# Reading a minibinder's interface with an abortive infection family protein

The target is an abortive infection family protein from an unclassified Aliiroseovarius, possibly a single domain of it. The binder is an 84-residue minibinder.

Target sequence: METGDYSGAISICYTFLETFVKLALKEESVEFNANEGDLKKLFRLLLTSRGMNVVSDTSDPLKPILSGISSMITGFYEVSNKASDRHAAKLKPAQHHAQFVVSLTYSTCEFLLLSGEYQRAKITKK

Starting binder: MKKKKKKLGLKKAKKSLLKKIKKIGKLAGDNPFVIIALSLLERVIERFVDVDDDEDVEKLIKAIRKMLKYLKKAAKKIKKEEEE

Predicted starting complex, target first:
Amino acid sequence: METGDYSGAISICYTFLETFVKLALKEESVEFNANEGDLKKLFRLLLTSRGMNVVSDTSDPLKPILSGISSMITGFYEVSNKASDRHAAKLKPAQHHAQFVVSLTYSTCEFLLLSGEYQRAKITKK
Amino acid sequence: MKKKKKKLGLKKAKKSLLKKIKKIGKLAGDNPFVIIALSLLERVIERFVDVDDDEDVEKLIKAIRKMLKYLKKAAKKIKKEEEE
């Protein structure tokens, strides 16, 4: 009954994060391909913009963690697309897949809002 | 001409979204997941939705509308279960 709702929820989360990250990049004057649809690439650009003001250290532990999150969301989005694109496909998103993606999306959004506020506060200080 | 109506439409869309957030918040009571999600969406709306005519702002509005529909369903389900 609600299998289409699970795929729809995952797709909505992906579109939300993709669009949010693009707007954040524009706000930070970071150049990117307007037609870029790869959330992982967009996310990496934003994390670089956020990390370069504090530490240009290749060992920044937050970058791998956040890159991992974007990869998970992208992976679930690709699974939902394959289920939608193939008539014989048997793999469909379950409730726990959608719930996980929704929770990751809100947590990721909160982190990116807070990190943006932190970065802007440091730039205007002194 | 079309640019002026689009800017007015974005302002109305922002007000409509914020109004829906208030309504869903009243339905949700003290459910922390719904409250946190609504707070995040409100902050995103305030940050980005009153900006210049931008294709990404329009996409964001559409995505938020759909997310609010899911949150409203969740809030109604939680309230119904509490009354039982």

The site lay on the target's helices. Nonpolar and aromatic side chains, including I12, F16, F20, L23, Y106 and L113, were bordered by charged ones such as K22, K26, E27, E110, E117 and R120. The binder met this surface with its second and third helices.

Every structure and binding outcome here was computed, and none was measured. Each candidate was built from, and compared with, the best design so far, called the reference.

## 1. A37→G/D56→L

Predicted affinity rose, and this candidate became the reference. Binder D56, on helix 3, had formed a salt bridge with target K26. Leucine gave that up, kept contact with target K22 and L23, and reached T19. On helix 2, G37 only grazed target Y106, where alanine had rested against it. Covering nonpolar surface may have outweighed an exposed ion pair, though the two changes cannot be credited separately.

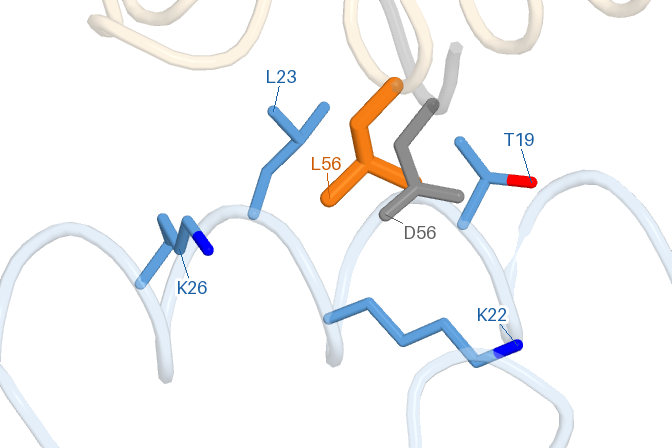
Binder D56→L beside target T19, K22, L23 and K26, with the old side chain gray, the new one orange and target residues blue. Throughout, dashed lines are the polar contacts of just the one model drawn; the text counts only contacts that most of the models share.

## 2. D52→Y/L56→W

The pair sent predicted affinity sharply down. In the binder's loop, Y52 gained a hydrogen bond to target E27. Tryptophan at 56 left target T19 and spread toward K26, F32 and A34, while binder V51 lost target L23. The new contacts do not explain the fall, although bulky rings may have fitted this edge poorly.

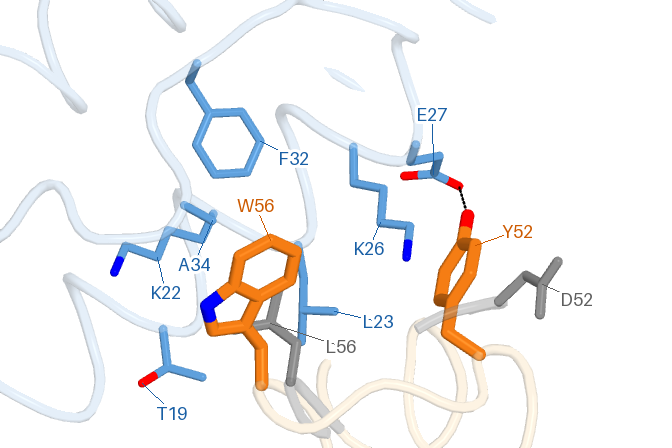
Binder L56→W and D52→Y with target T19, K22, L23, K26, E27, F32 and A34.

## 3. F48→R/K66→I/K77→F

Predicted affinity fell steeply, and the binder could no longer be placed reliably. Its F48 had covered target F20, L23 and A24, a nonpolar patch ill suited to arginine's charge. That is the likeliest cause, since binder K66 had touched only target I12 and K77 had no consistent partner.

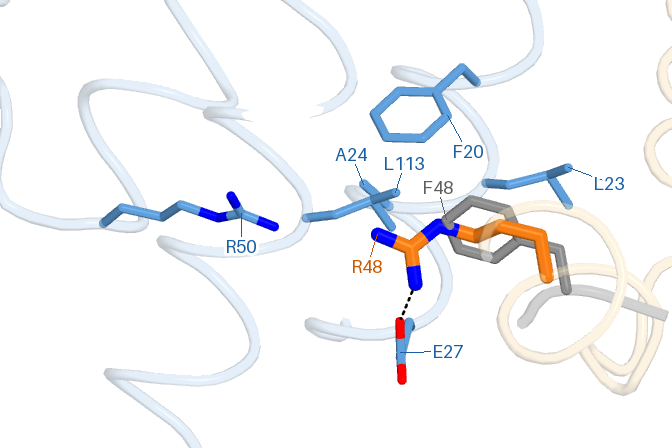
Binder F48→R near target F20, L23, A24 and E27.

## 4. L40→G/L71→E

This candidate had lower predicted affinity. Binder L40 had lain against target Y106 and C109, and glycine left no side chain to do so. Binder E71 gained a hydrogen bond to Y106, which apparently did not compensate. Glycine also tends to loosen a helix.

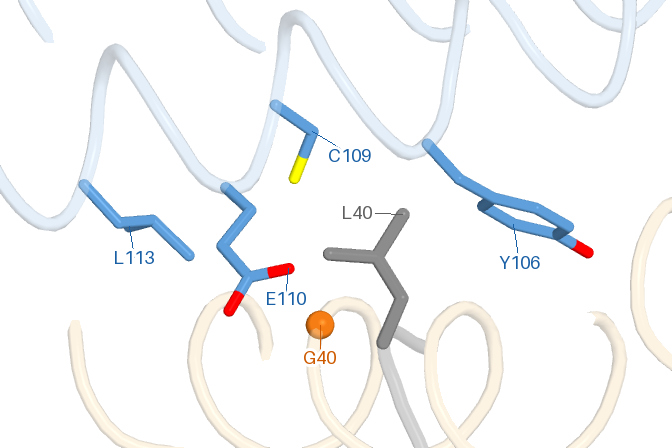
Binder L40→G opposite target Y106, C109, E110 and L113.

## 5. V51→S/L56→D/A63→Q

Predicted affinity fell. Aspartate at binder 56 restored the salt bridge to target K26 but lost T19 and K22, and serine at loop position 51 gave up valine's hold on target L23 and K26. Binder Q63 added hydrogen bonds to target T19 and the backbone of T15. Trading nonpolar contact for polar bonds seems to have been a net loss.

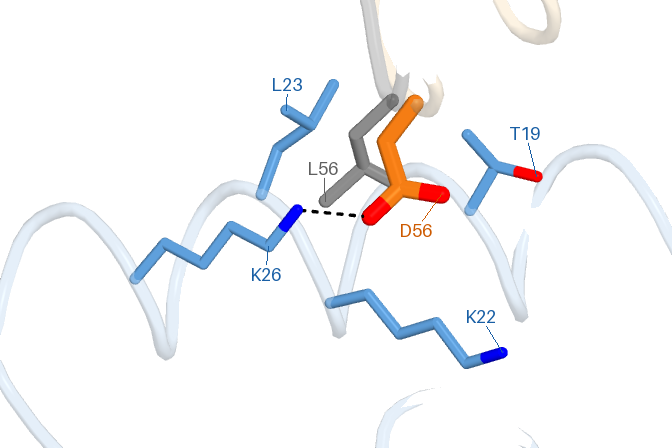
Binder L56→D next to target T19, K22, L23 and K26.

## 6. D52→M/Y70→L

The result was a drop in predicted affinity. On helix 3, leucine kept tyrosine's contacts with target A9 and I12 but lost D5 and G8. Binder M52 settled against target L23, K26 and E27, while its neighbours V51 and D53 lost L23 and K26, respectively. The loop may simply have exchanged contacts, and neither change can be blamed alone.

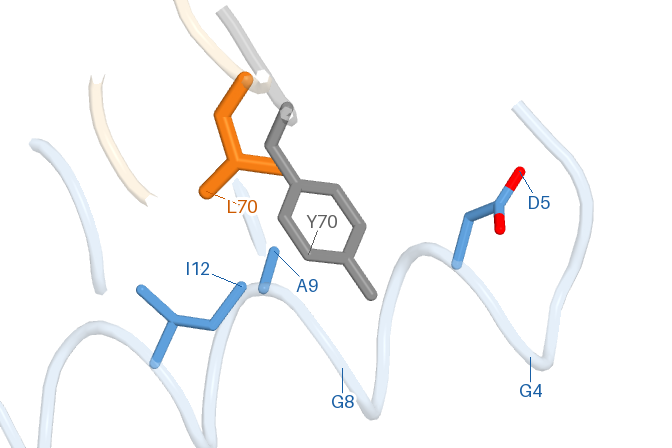
Binder Y70→L with target D5, G8, A9 and I12.

## 7. F33→L/A63→I

Predicted affinity held about level. Binder F33 had rested on target Q99 and V102, whereas leucine only brushed that helix. Isoleucine at 63 extended alanine's contact with target F16 to I12 and T15. A loss and a gain may have cancelled, and the reference stayed.

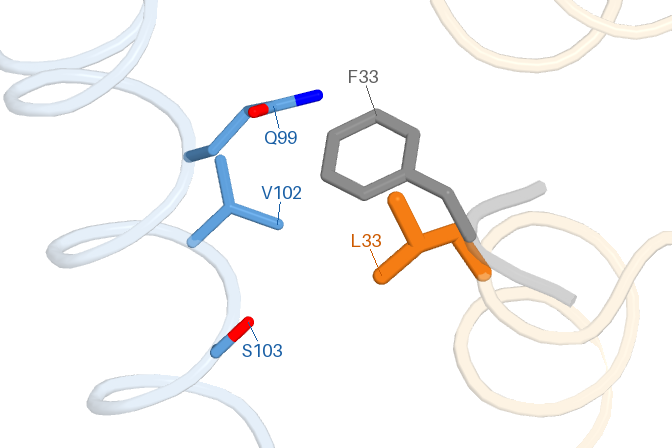
Binder F33→L facing target Q99, V102 and S103.

## 8. A63→Q/Y70→R/A74→E

Predicted affinity rose, making this the new reference. Binder Q63 lay against target T15 as well as F16. Arginine at 70 kept only target A9, and E74 had no regular partner. Elsewhere, binder R43 regained a salt bridge to target E117, M67 reached Y106 and K59 reached T19.

Binder R70 and E74 sat one turn apart, where opposite charges can steady a helix. That could have helped, but no change was isolated, and Q63 had also appeared in the unsuccessful candidate 5.

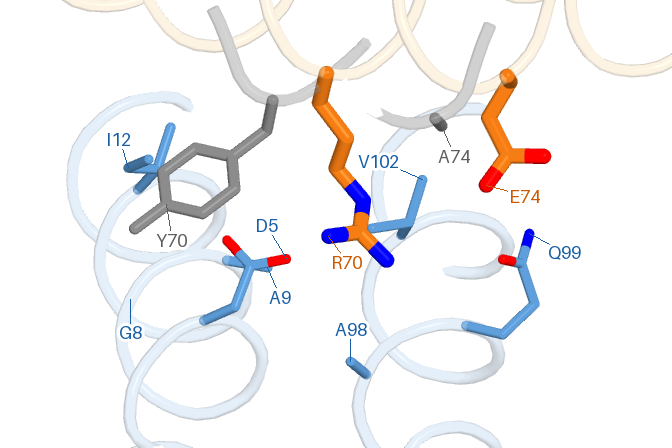
Binder Y70→R and A74→E near target D5, G8, A9, I12 and V102.

## 9. L56→A/E74→D/K77→Q

A large fall in predicted affinity followed. Alanine at 56 kept target L23 but lost K22. Farther along helix 3, binder I64 lost target F16, and K66 and M67 lost I12. Binder positions 74 and 77 had offered little direct contact, so the shorter side chain at 56 may have unseated the helix. Aspartate's weaker helix preference could also have contributed.

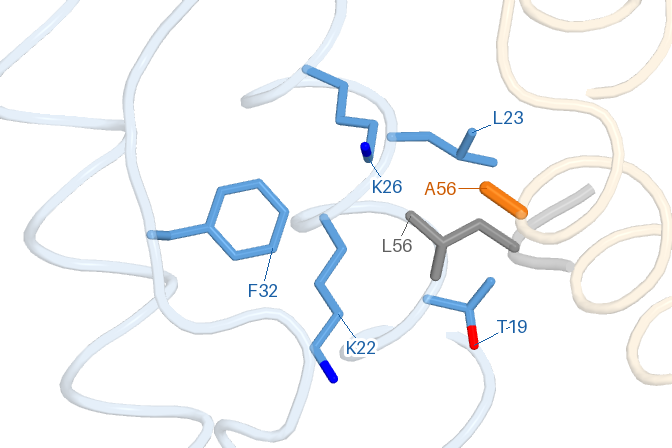
Binder L56→A beside target T19, K22, L23 and K26.

## 10. I36→R/R70→F/L71→H

Predicted affinity barely moved. Binder R36 formed a hydrogen bond to target S107 and a salt bridge to E110, but R43 lost its own bridge to E110. Binder F70 touched target Y6, A9 and A98, and H71 hydrogen-bonded to Y106, while I64 lost F16. The additions were perhaps offset by the losses.

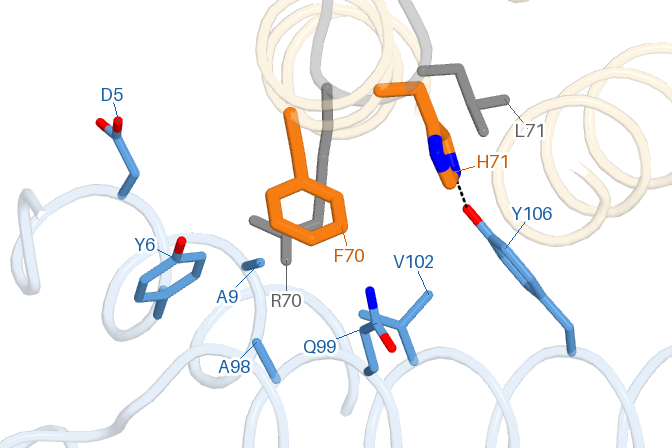
Binder R70→F and L71→H among target Y6, A9, A98 and Y106.

## 11. M67→L/L71→H

There was little difference in predicted affinity. Leucine at 67 kept methionine's contacts with target I12 and F16 but missed Y106. Binder H71 hydrogen-bonded to that tyrosine, and binder L41 also touched it, plausibly making up the loss.

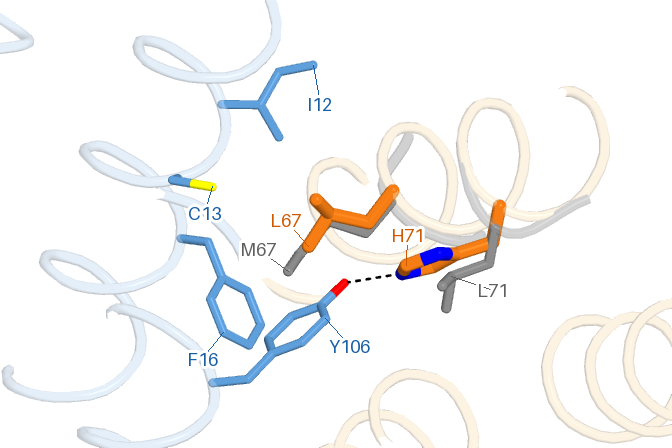
Binder M67→L and L71→H with target I12, F16 and Y106.

## 12. R43→N/M67→I

Predicted affinity declined. Binder R43, on helix 2, had bridged to target E110 and E117 while lying along L113. Short, neutral asparagine lost the bridges and scarcely reached L113. Binder I67 missed target Y106, as leucine had in candidate 11 without an overall penalty. That points toward the arginine, although here no histidine compensated at 71.

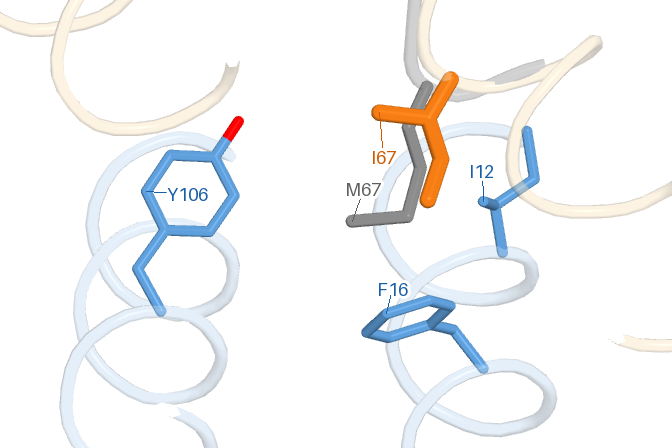
Binder M67→I against target I12, F16 and Y106.

## 13. L40→F/F48→L/K73→V

Predicted affinity plunged, and no dependable bound arrangement emerged. Phenylalanine at binder 40 may have crowded target Y106, C109 and E110, while leucine at 48 may have underfilled the patch at target F20, L23 and A24. Valine also removed the charge that binder K73 had paired with target D5. Any of these could have mattered.

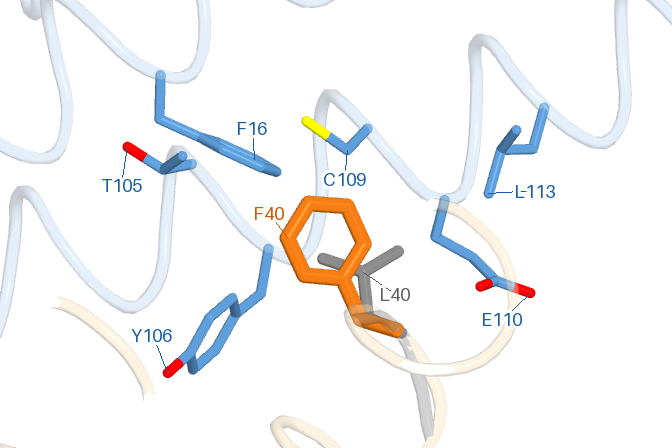
Binder L40→F, overlaid on the reference's pose, near target Y106, C109, E110 and L113.

## 14. D52→E/K66→E

Predicted affinity was essentially unchanged. Binder position 52 still had no lasting target contact. Glutamate at 66 touched target I12 as lysine had, suggesting that this contact used the side chain's carbon stem more than its charge.

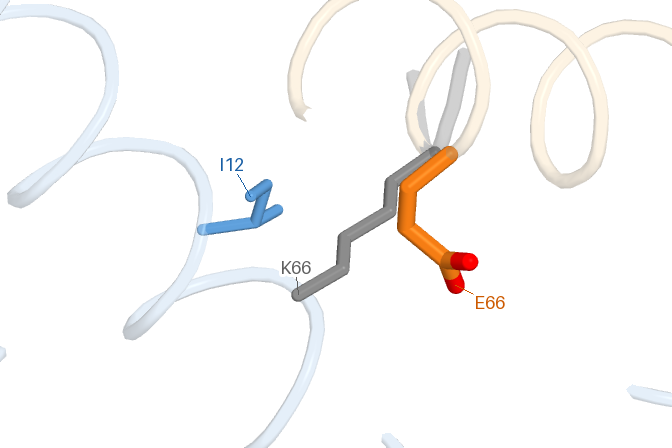
Binder K66→E beside target I12.

## 15. L40→I/L41→V

These changes left predicted affinity much as it was. Isoleucine at binder 40 preserved contact with target Y106, C109 and E110, consistent with a space suited to a medium aliphatic side chain. Valine at 41 no longer reached target F16, a tolerable loss, perhaps because other binder residues still covered that ring.

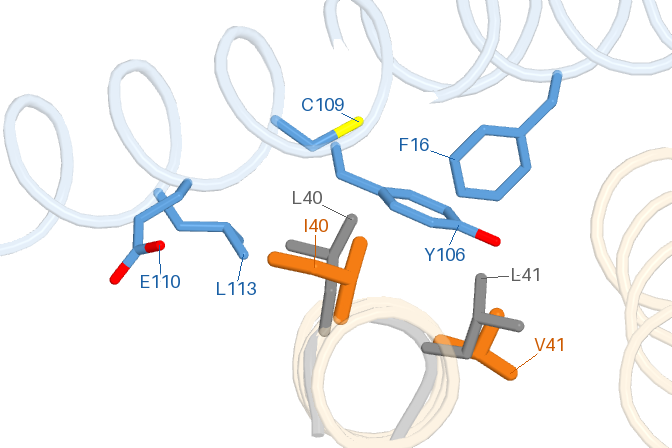
Binder L40→I and L41→V with target F16, Y106, C109 and E110.

## 16. L56→D/K72→E

Predicted affinity went down. Binder D56 touched target K22 and L23 and again bridged to K26, while binder V51 lost L23. Position 72 had no consistent target contact before or after. Together with candidates 1 and 5, this suggests that leucine's nonpolar bulk was worth more than the salt bridge.

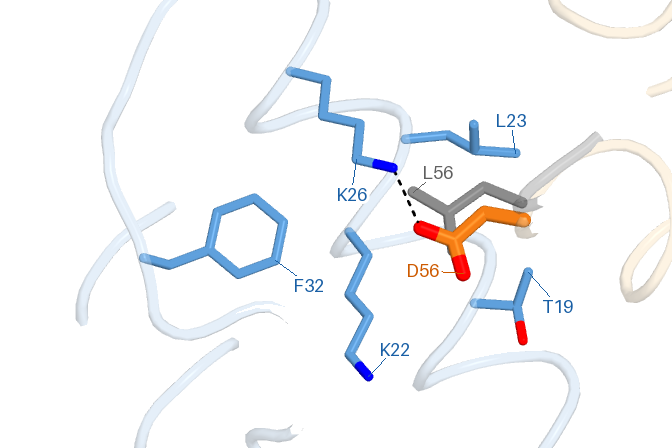
Binder L56→D near target T19, K22, L23 and K26.

## 17. R47→K/L60→Q

The fall in predicted affinity was large. Lysine at binder 47 lost arginine's salt bridge to target E27 yet remained near the like charge of target R120. Binder Q60 kept leucine's contacts with target F16, T19 and L23 and hydrogen-bonded to the backbone of F20. Burying a polar amide in that nonpolar centre probably cost more than the bond returned.

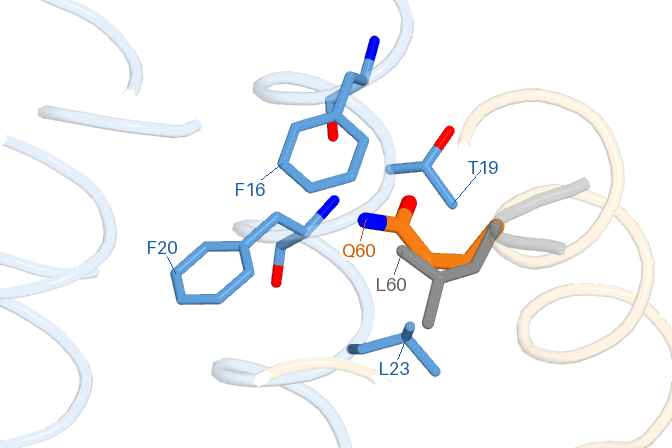
Binder L60→Q among target F16, T19, F20 and L23.

## 18. L60→D/K73→R

Predicted affinity fell heavily, leaving the binder's placement uncertain. Arginine at 73 preserved the positive charge that had faced target D5. Aspartate at 60 is the stronger suspect, because holding a charge against target F16 and L23 would mean stripping away its water. This agrees with the glutamine result.

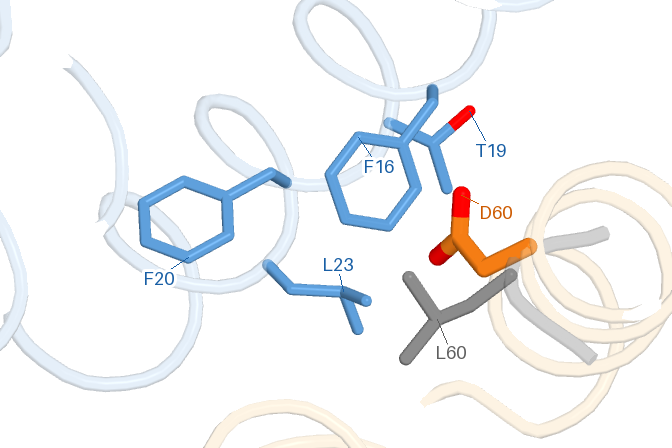
Binder L60→D, overlaid on the reference's pose, with target F16, T19, F20 and L23.

## 19. G37→K/V44→E/L56→S

Predicted affinity dropped sharply, and no trustworthy complex was obtained. Binder V44 had sat against target F16 and F20, an unfavorable setting for glutamate. Lysine at 37 added bulk near target Y106, and serine at 56 removed leucine's nonpolar cover of target K22 and L23. Their separate effects are unknown.

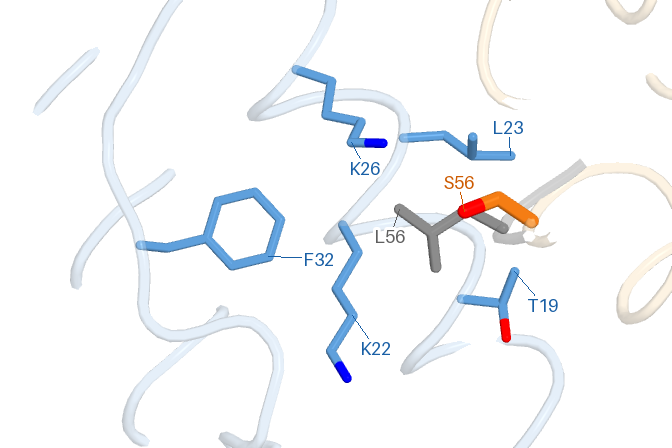
Binder L56→S beside target T19, K22, L23 and K26.

## The resulting design

Candidate 8 was the best overall, carrying A37→G/D56→L/A63→Q/Y70→R/A74→E. Its interface was predicted with confidence, and its predicted affinity exceeded the starting binder's.

Final binder: MKKKKKKLGLKKAKKSLLKKIKKIGKLAGDNPFVIIGLSLLERVIERFVDVDDDELVEKLIKQIRKMLKRLKKEAKKIKKEEEE

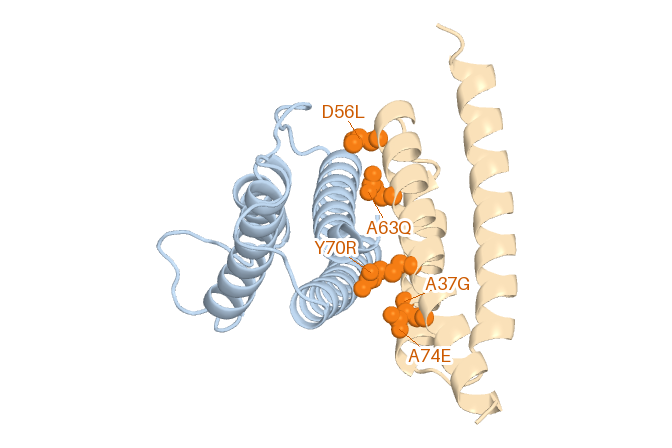
The final complex, with the target pale blue, the binder pale orange and side chains that differ from the start as orange spheres.

## What this target wants from a binder

Because changes came in groups, these preferences are inferences. The predictions favor a nonpolar centre, with binder V44, F48 and L60 covering target F16, F20 and L23. Leucine was favored at binder 56, beside target K22 and L23. Leucine or isoleucine suited binder 40 against target Y106 and C109, and methionine at 67 spanned target I12, F16 and Y106.

At the rim, the predictions favor keeping binder R43 near target E110 and E117, and R47 near target E27. Binder Q63, R70 and E74 were favored as a set. Positions 41 and 66 tolerated the substitutions tried.

The predictions argue against charged or polar side chains at binder 44, 48 and 60, and against much smaller or bulkier ones at 40 and 56. They also discourage trading nonpolar coverage for an extra hydrogen bond or salt bridge.